The binder, an antibody Fv, covered a mostly helical surface of the REDY-like protein HapK from Gammaproteobacteria, together with neighbouring loop and strand residues.

Target sequence: MDSVIVLFNLKEGADPAEYQAWARSRDLVEVNRLPSVENFRVLRCVGLLGGTDAPPYQYAEVIDLNSMEKFGEDIQSDTVGQLAAEFGQFADSPIFIHCQDL

Starting design: VH: QVQLQQSGPRLVRPSQTLSLTCAISGDSVSSRKYSWSWIRQSPSRGLEWLGRTGYISGWSNDYAVSVKSRITVNPDTSRNQFTLQLNSVTPEDTALYYCARGTYRSSALDIWGQGTLVTVSS VL: QSALTQPASVSGSPGQSITISCTGTSSGFGPFQPISWYQQHPDKAPKVLLYETSKRPSGVSSRFSGSKSGNTASLTISGLQAEDQADYHCSSSFLFFGPVFGGGTKLTVL

All structures and binding outcomes were computed, and none of these antibodies was made or assayed. Residues are numbered sequentially along each chain rather than by an antibody scheme, and binder residues are labelled heavy or light.

## Variant 1

Light F94L shortened a CDR-L3 side chain that rested against target Ile75 and Phe96. Predicted affinity fell, and the starting design was kept. The model could not place this variant reliably; leucine may have filled the hydrophobic site less well than the ring.

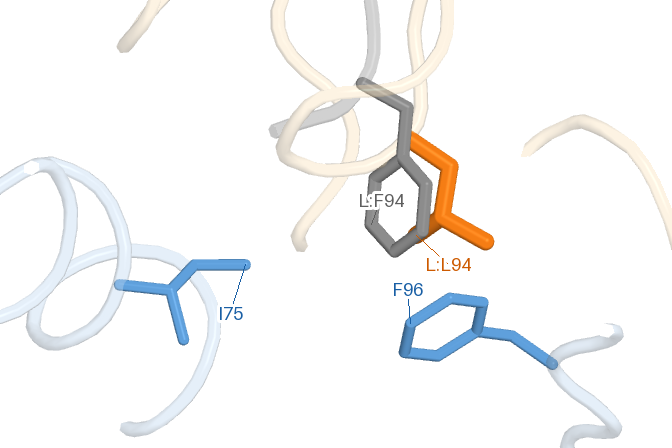
Light F94L beside target Ile75 and Phe96, with the old side chain gray, the new one orange and target residues blue. The close-ups each come from a single predicted structure, whose polar contacts are dashed; only those that persist from model to model count as bonds in the text.

## Variant 2

Before heavy S60Q + light F29Y + light L95F, heavy Ser60 grazed target Gln89, light Phe29 had no stable contact, and light Leu95 lay against target Ile75, Ala84 and Phe96. The combination was predicted to be tolerated but was not adopted. Heavy Gln60 met target Gly88, while light Phe95 exchanged target Phe96 for Val80, perhaps an even trade.

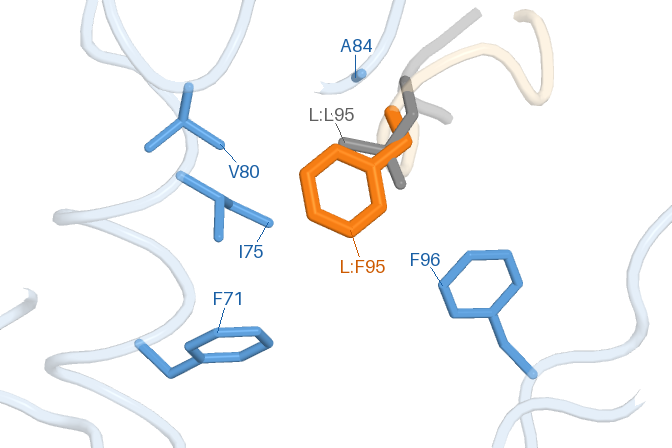
Light L95F among target Ile75, Val80, Ala84 and Phe96.

## Variant 3

Light P31N replaced a CDR-L1 proline that made no lasting target contact. Predicted affinity was essentially unchanged, so proline stayed. The small, polar asparagine only brushed target Met68 and Gly72, probably burying little surface.

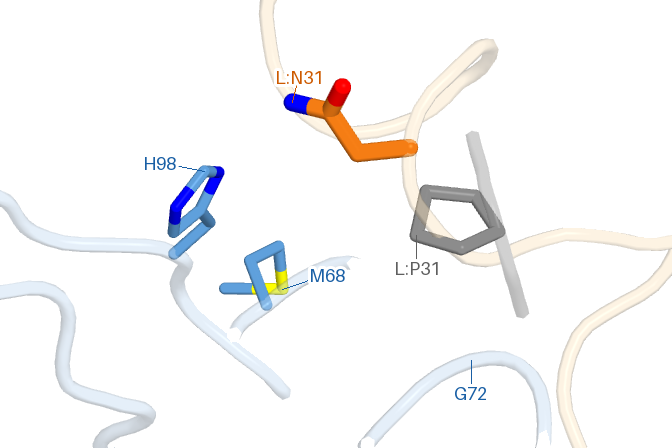
Light P31N near target Met68, Gly72 and His98.

## Variant 4

Light P31I put a branched hydrophobic residue at the same unengaged position. Predicted affinity rose sharply, making this the best design so far. Light Ile31 packed against target Met68 and Glu69, likely burying more nonpolar surface than asparagine had. Elsewhere, heavy Arg105 reached target Asp78, and light Ser27 hydrogen-bonded to target His98.

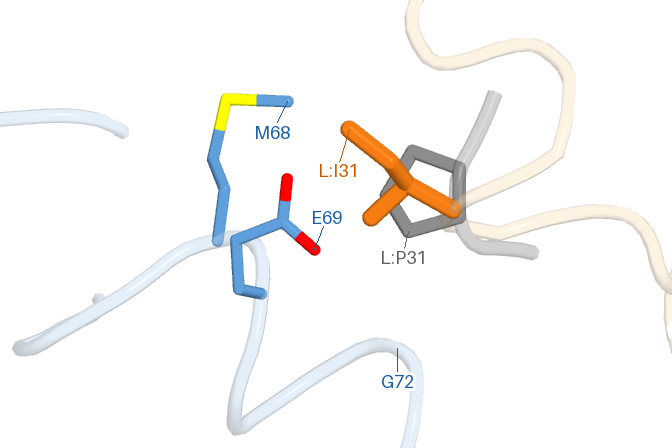
Light P31I beside target Met68, Glu69 and Gly72.

## Variant 5

Heavy S57E + light G30L + light L95F altered a serine skimming target Gln82, Glu86 and Gln89, a glycine without steady contacts, and the leucine on target Ile75, Ala84 and Phe96. By the model, the variant was far less likely to bind, and it was discarded. No dependable pose emerged. Since light L95F had been tolerated earlier, repulsion from target Glu86 or loss of glycine's flexibility were plausible causes.

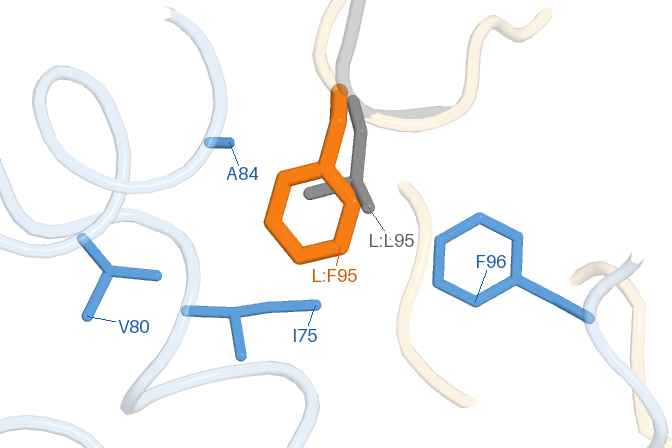
Light L95F with target Ile75, Val80, Ala84 and Phe96.

## Variant 6

Heavy R105E + light S27N + light F96I changed, respectively, residues that salt-bridged target Asp78, hydrogen-bonded to His98, and covered Ala84, Phe87, Gly88 and Pro94. The set was predicted to be severely damaging and was dropped. Its binding geometry was uncertain, though glutamate facing target Asp78 may have contributed.

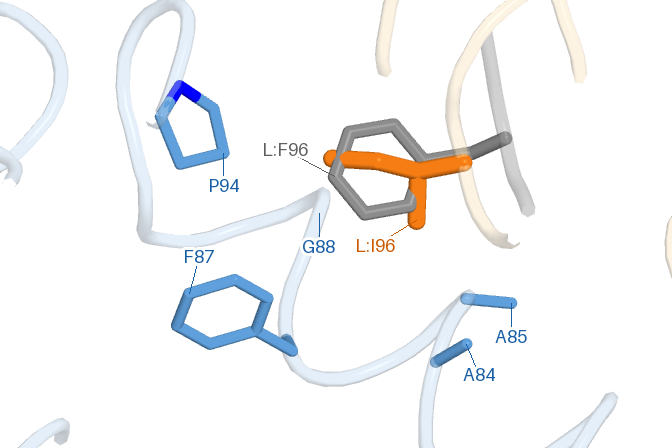
Light F96I among target Ala84, Phe87, Gly88 and Pro94.

## Variant 7

Heavy R105K + light I31L + light F96G replaced the arginine paired with target Asp78, the isoleucine on Met68 and Glu69, and the ring against Phe87 and its neighbours. Predicted affinity was lower, and nothing was kept. The pose shifted, heavy Lys105 and light Gly96 held no steady contacts, and light Leu31 merely grazed target Gln76. Removing the ring probably left a gap.

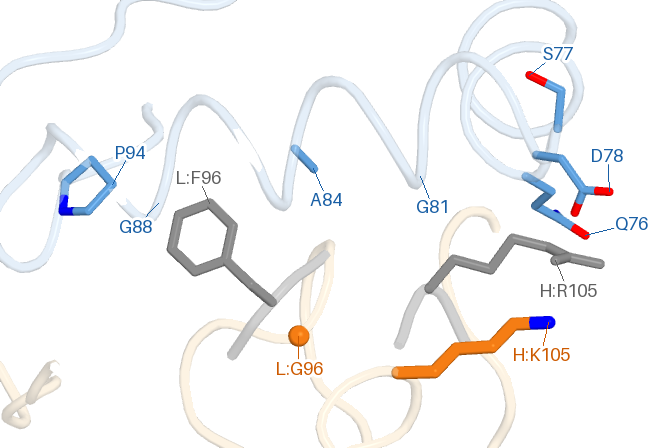
Heavy R105K + light F96G near target Asp78, Ala84, Gly88 and Pro94.

## Variant 8

Heavy G58F + S60A + Y104W changed a glycine and a serine contacting target Gln89, and a tyrosine on target Gly81 and Ala85. Predicted affinity held level, and the mutations were set aside. Heavy Phe58 lay against target Glu86 and Gln89, a gain possibly offset by packing lost elsewhere at target Asp78 and Ile75.

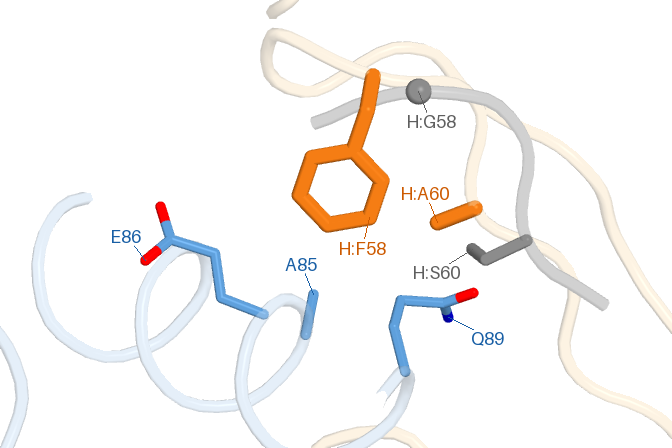
Heavy G58F + S60A beside target Ala85, Glu86 and Gln89.

## Variant 9

Light P34L + E52L + F94M replaced a proline resting on target Gln76, a glutamate just reaching it, and the ring on target Phe96. Predicted affinity fell steeply, and the variant was rejected. Light Leu34 and Met94 made no stable contacts, losses that a new salt bridge from heavy Asp62 to target Lys11 apparently could not repay.

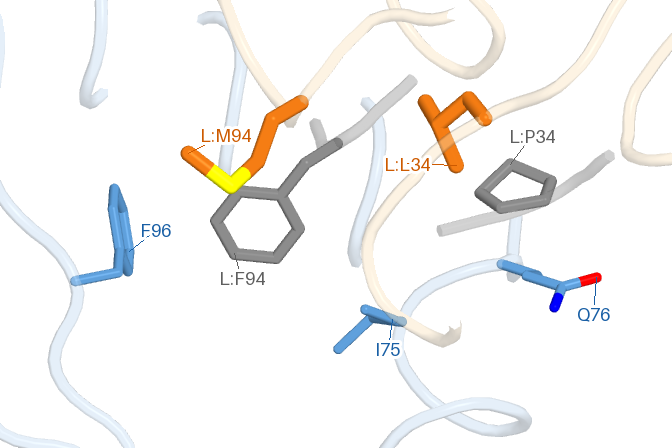
Light P34L + F94M with target Ile75, Gln76 and Phe96.

## Variant 10

Heavy Y104R + light L95F + light F96M altered the tyrosine on target Gly81 and Ala85 and both CDR-L3 residues covering target Ala84. With much lower predicted affinity, it was not retained. Heavy Arg104 only brushed target Gln82, and light Met96 kept just target Phe87, although light Phe95 remained well packed. Thinner coverage of the helix may explain the loss.

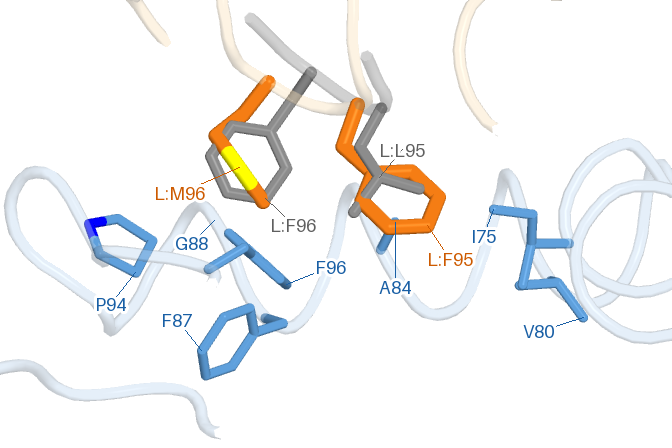
Light L95F + F96M among target Ile75, Ala84, Phe87 and Phe96.

## Variant 11

Heavy I56Y + heavy R105Q + light F94S changed the partners of target Ala85, Asp78 and Phe96, respectively. The model rated binding far less likely, and the set was dropped. No reliable complex was obtained, but removing both a charge pair and an aromatic contact was plausibly costly.

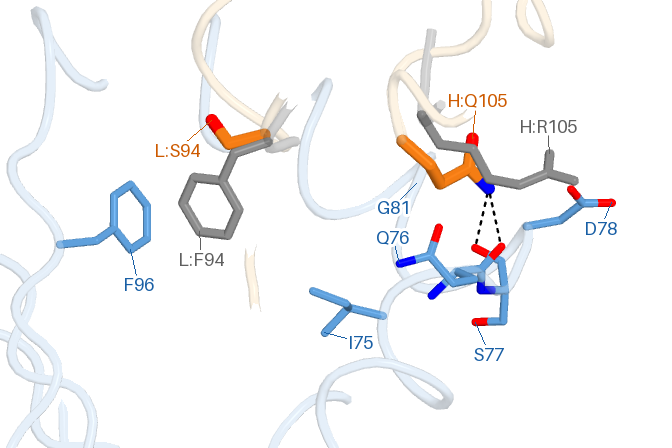
Heavy R105Q + light F94S near target Ile75, Asp78 and Phe96.

## Variant 12

Light L95Y alone replaced the leucine among target Ile75, Ala84 and Phe96. It was predicted to be highly damaging, so leucine remained. The variant could not be positioned with confidence. Because phenylalanine was accommodated in variant 2, the likely problem was tyrosine's hydroxyl in a nonpolar pocket.

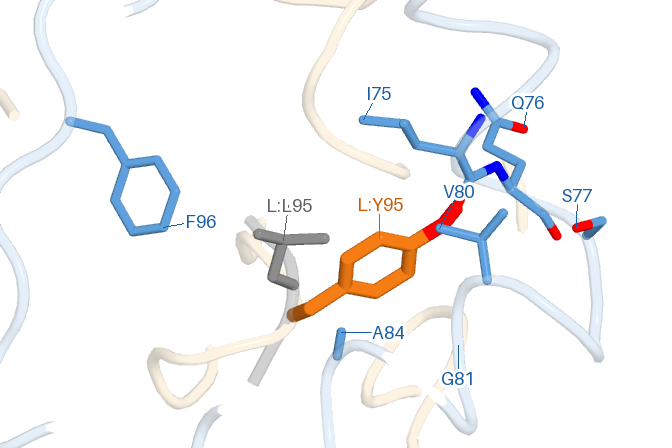
Light L95Y among target Ile75, Val80, Ala84 and Phe96.

## Variant 13

Heavy I56L + heavy G58K + light P34K changed residues touching target Ala85, Gln89 and Gln76, respectively. Predicted affinity rose, and this became the best design so far. Heavy Lys58 formed a salt bridge with target Glu18 while keeping the backbone hydrogen bond to Gln89, which heavy Leu56 now also touched. Heavy Asn61 and Asp62 engaged target Lys11, whereas light Lys34 scarcely reached target Gln76. The added charge pairs may have helped, though no mutation was isolated.

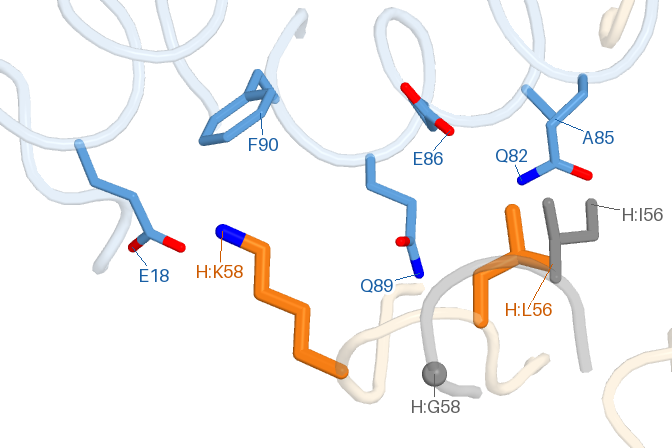
Heavy I56L + G58K beside target Glu18, Ala85 and Gln89.

## Variant 14

Heavy G54L + light I31L + light F94S replaced an unengaged glycine, the isoleucine on target Met68 and Glu69, and the ring on target Phe96. Predicted affinity was far lower, and the variant was discarded. Heavy Leu54 grazed target Gln89, light Leu31 kept only target Met68, and light Ser94 lost contact, again suggesting a need for hydrophobic bulk there.

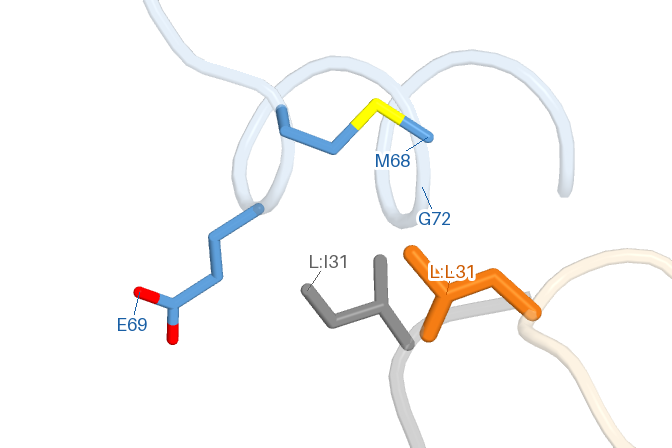
Light I31L near target Met68, Glu69 and Gly72.

## Variant 15

Heavy S57T + light F96M + light F97Q altered a serine hydrogen-bonded to target Gln89, the ring on target Ala84, Phe87, Gly88 and Pro94, and another on target Pro94 and Phe96. The combination was predicted to be advantageous and was carried forward. Heavy Thr57 preserved the hydrogen bonds, light Met96 kept the ring's contacts and added target Phe96, and light Gln97 hydrogen-bonded to the target Pro94 backbone. Methionine packed more fully than in variant 10, perhaps because its neighbours differed.

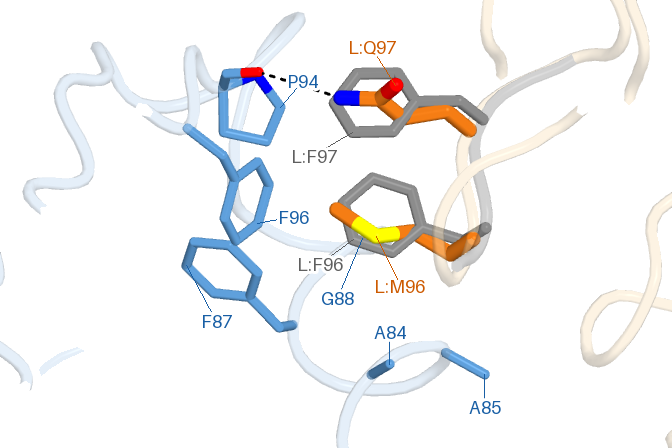
Light F96M + F97Q among target Ala84, Phe87, Pro94 and Phe96.

## Variant 16

Heavy R105D + light I31L + light F94L changed the partners of target Asp78, Glu69 and Phe96, respectively. Binding became less likely by the model, and the mutations were not kept. Both leucines maintained packing, but heavy Asp105 sat close to target Asp78, suggesting that repulsion had replaced the salt bridge.

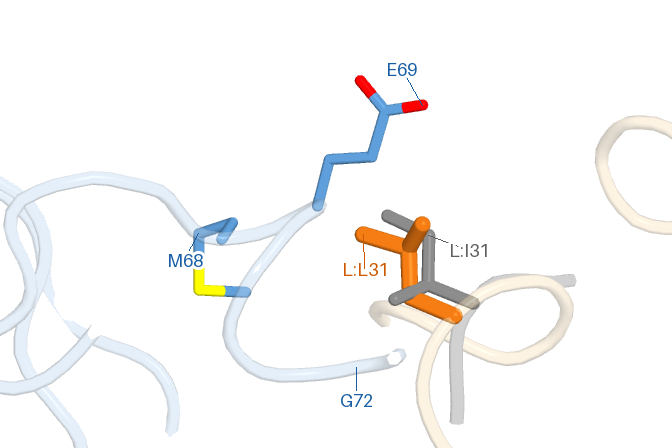
Light I31L beside target Met68, Glu69 and Gly72.

## Variant 17

Heavy V29I enlarged a CDR-H1 residue with no persistent target contact. It was predicted to be tolerated, without gain, and valine stayed. Isoleucine was equally unengaged, which probably explains the lack of effect.

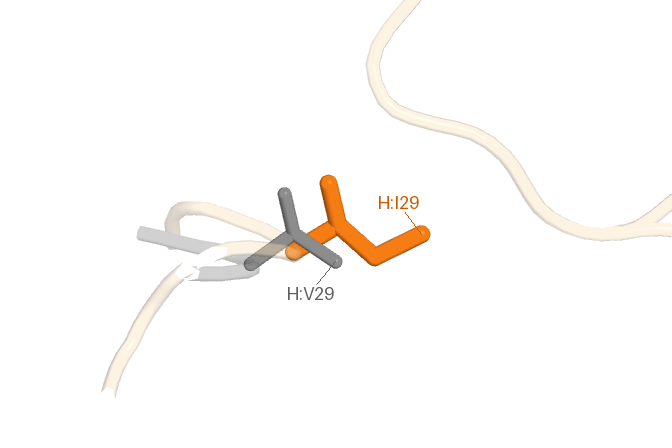
Heavy V29I, with no target residue near enough to draw.

## Variant 18

Heavy L56I + heavy K58G + light I31F restored two starting residues beside target Gln89, removing the lysine paired with target Glu18, and enlarged the residue on target Glu69. Predicted affinity was about the same, and the variant was not adopted. Light Phe31 covered target Met68 and Glu69, and heavy Ser60 took over hydrogen bonding to target Gln89 from heavy Thr57. These gains may have balanced the lost salt bridge, or that bridge mattered little.

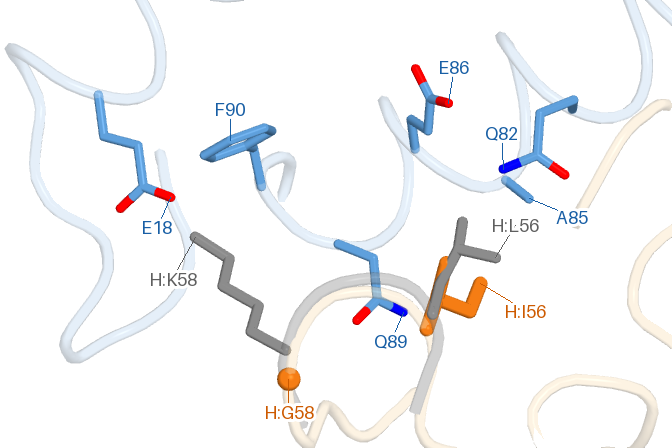
Heavy L56I + K58G near target Glu18, Ala85, Gln89 and Phe90.

## Final design and target preferences

The best design overall was variant 15, with far higher predicted affinity than the start and a confidently modelled interface. It carried heavy I56L + S57T + G58K and light P31I + P34K + F96M + F97Q.

Final design: VH: QVQLQQSGPRLVRPSQTLSLTCAISGDSVSSRKYSWSWIRQSPSRGLEWLGRTGYLTKWSNDYAVSVKSRITVNPDTSRNQFTLQLNSVTPEDTALYYCARGTYRSSALDIWGQGTLVTVSS VL: QSALTQPASVSGSPGQSITISCTGTSSGFGIFQKISWYQQHPDKAPKVLLYETSKRPSGVSSRFSGSKSGNTASLTISGLQAEDQADYHCSSSFLMQGPVFGGGTKLTVL

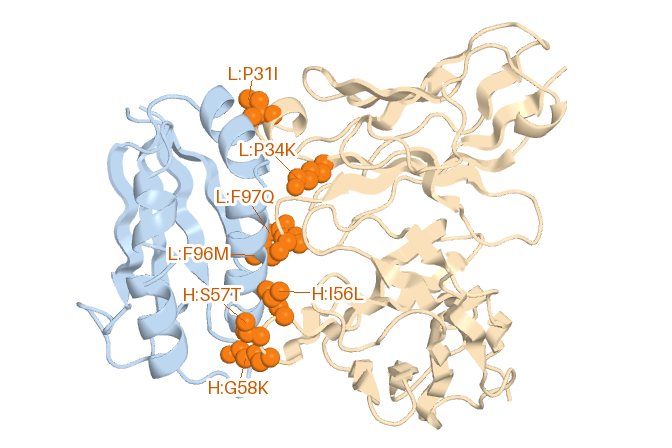
The final complex, with the target pale blue, the binder pale orange and side chains that differ from the start as orange spheres.

The predictions favored a hydrophobic CDR-L3 core over target Ile75, Ala84, Phe87 and Phe96: phenylalanine at light 94, leucine at light 95, and phenylalanine or, depending on its neighbours, methionine at light 96. Light 97 could be polar and bond to the target backbone. Isoleucine at light 31, beside target Met68 and Glu69, gave the only gain traceable to a single mutation.

Around this core, the favored designs paired heavy Arg105, Asp62 and Lys68 with target Asp78, Lys11 and Asp92, rested heavy Tyr104 on target Ala85, and hydrogen-bonded CDR-H2 to target Gln89. Heavy Lys58 suited target Glu18 but appeared dispensable. The predictions argued against leucine at light 94 and tyrosine at light 95 and, from combined mutations only, against other nonaromatic residues at light 94, glycine at light 96, and replacing heavy Arg105, whose acidic partner calls for a positive charge.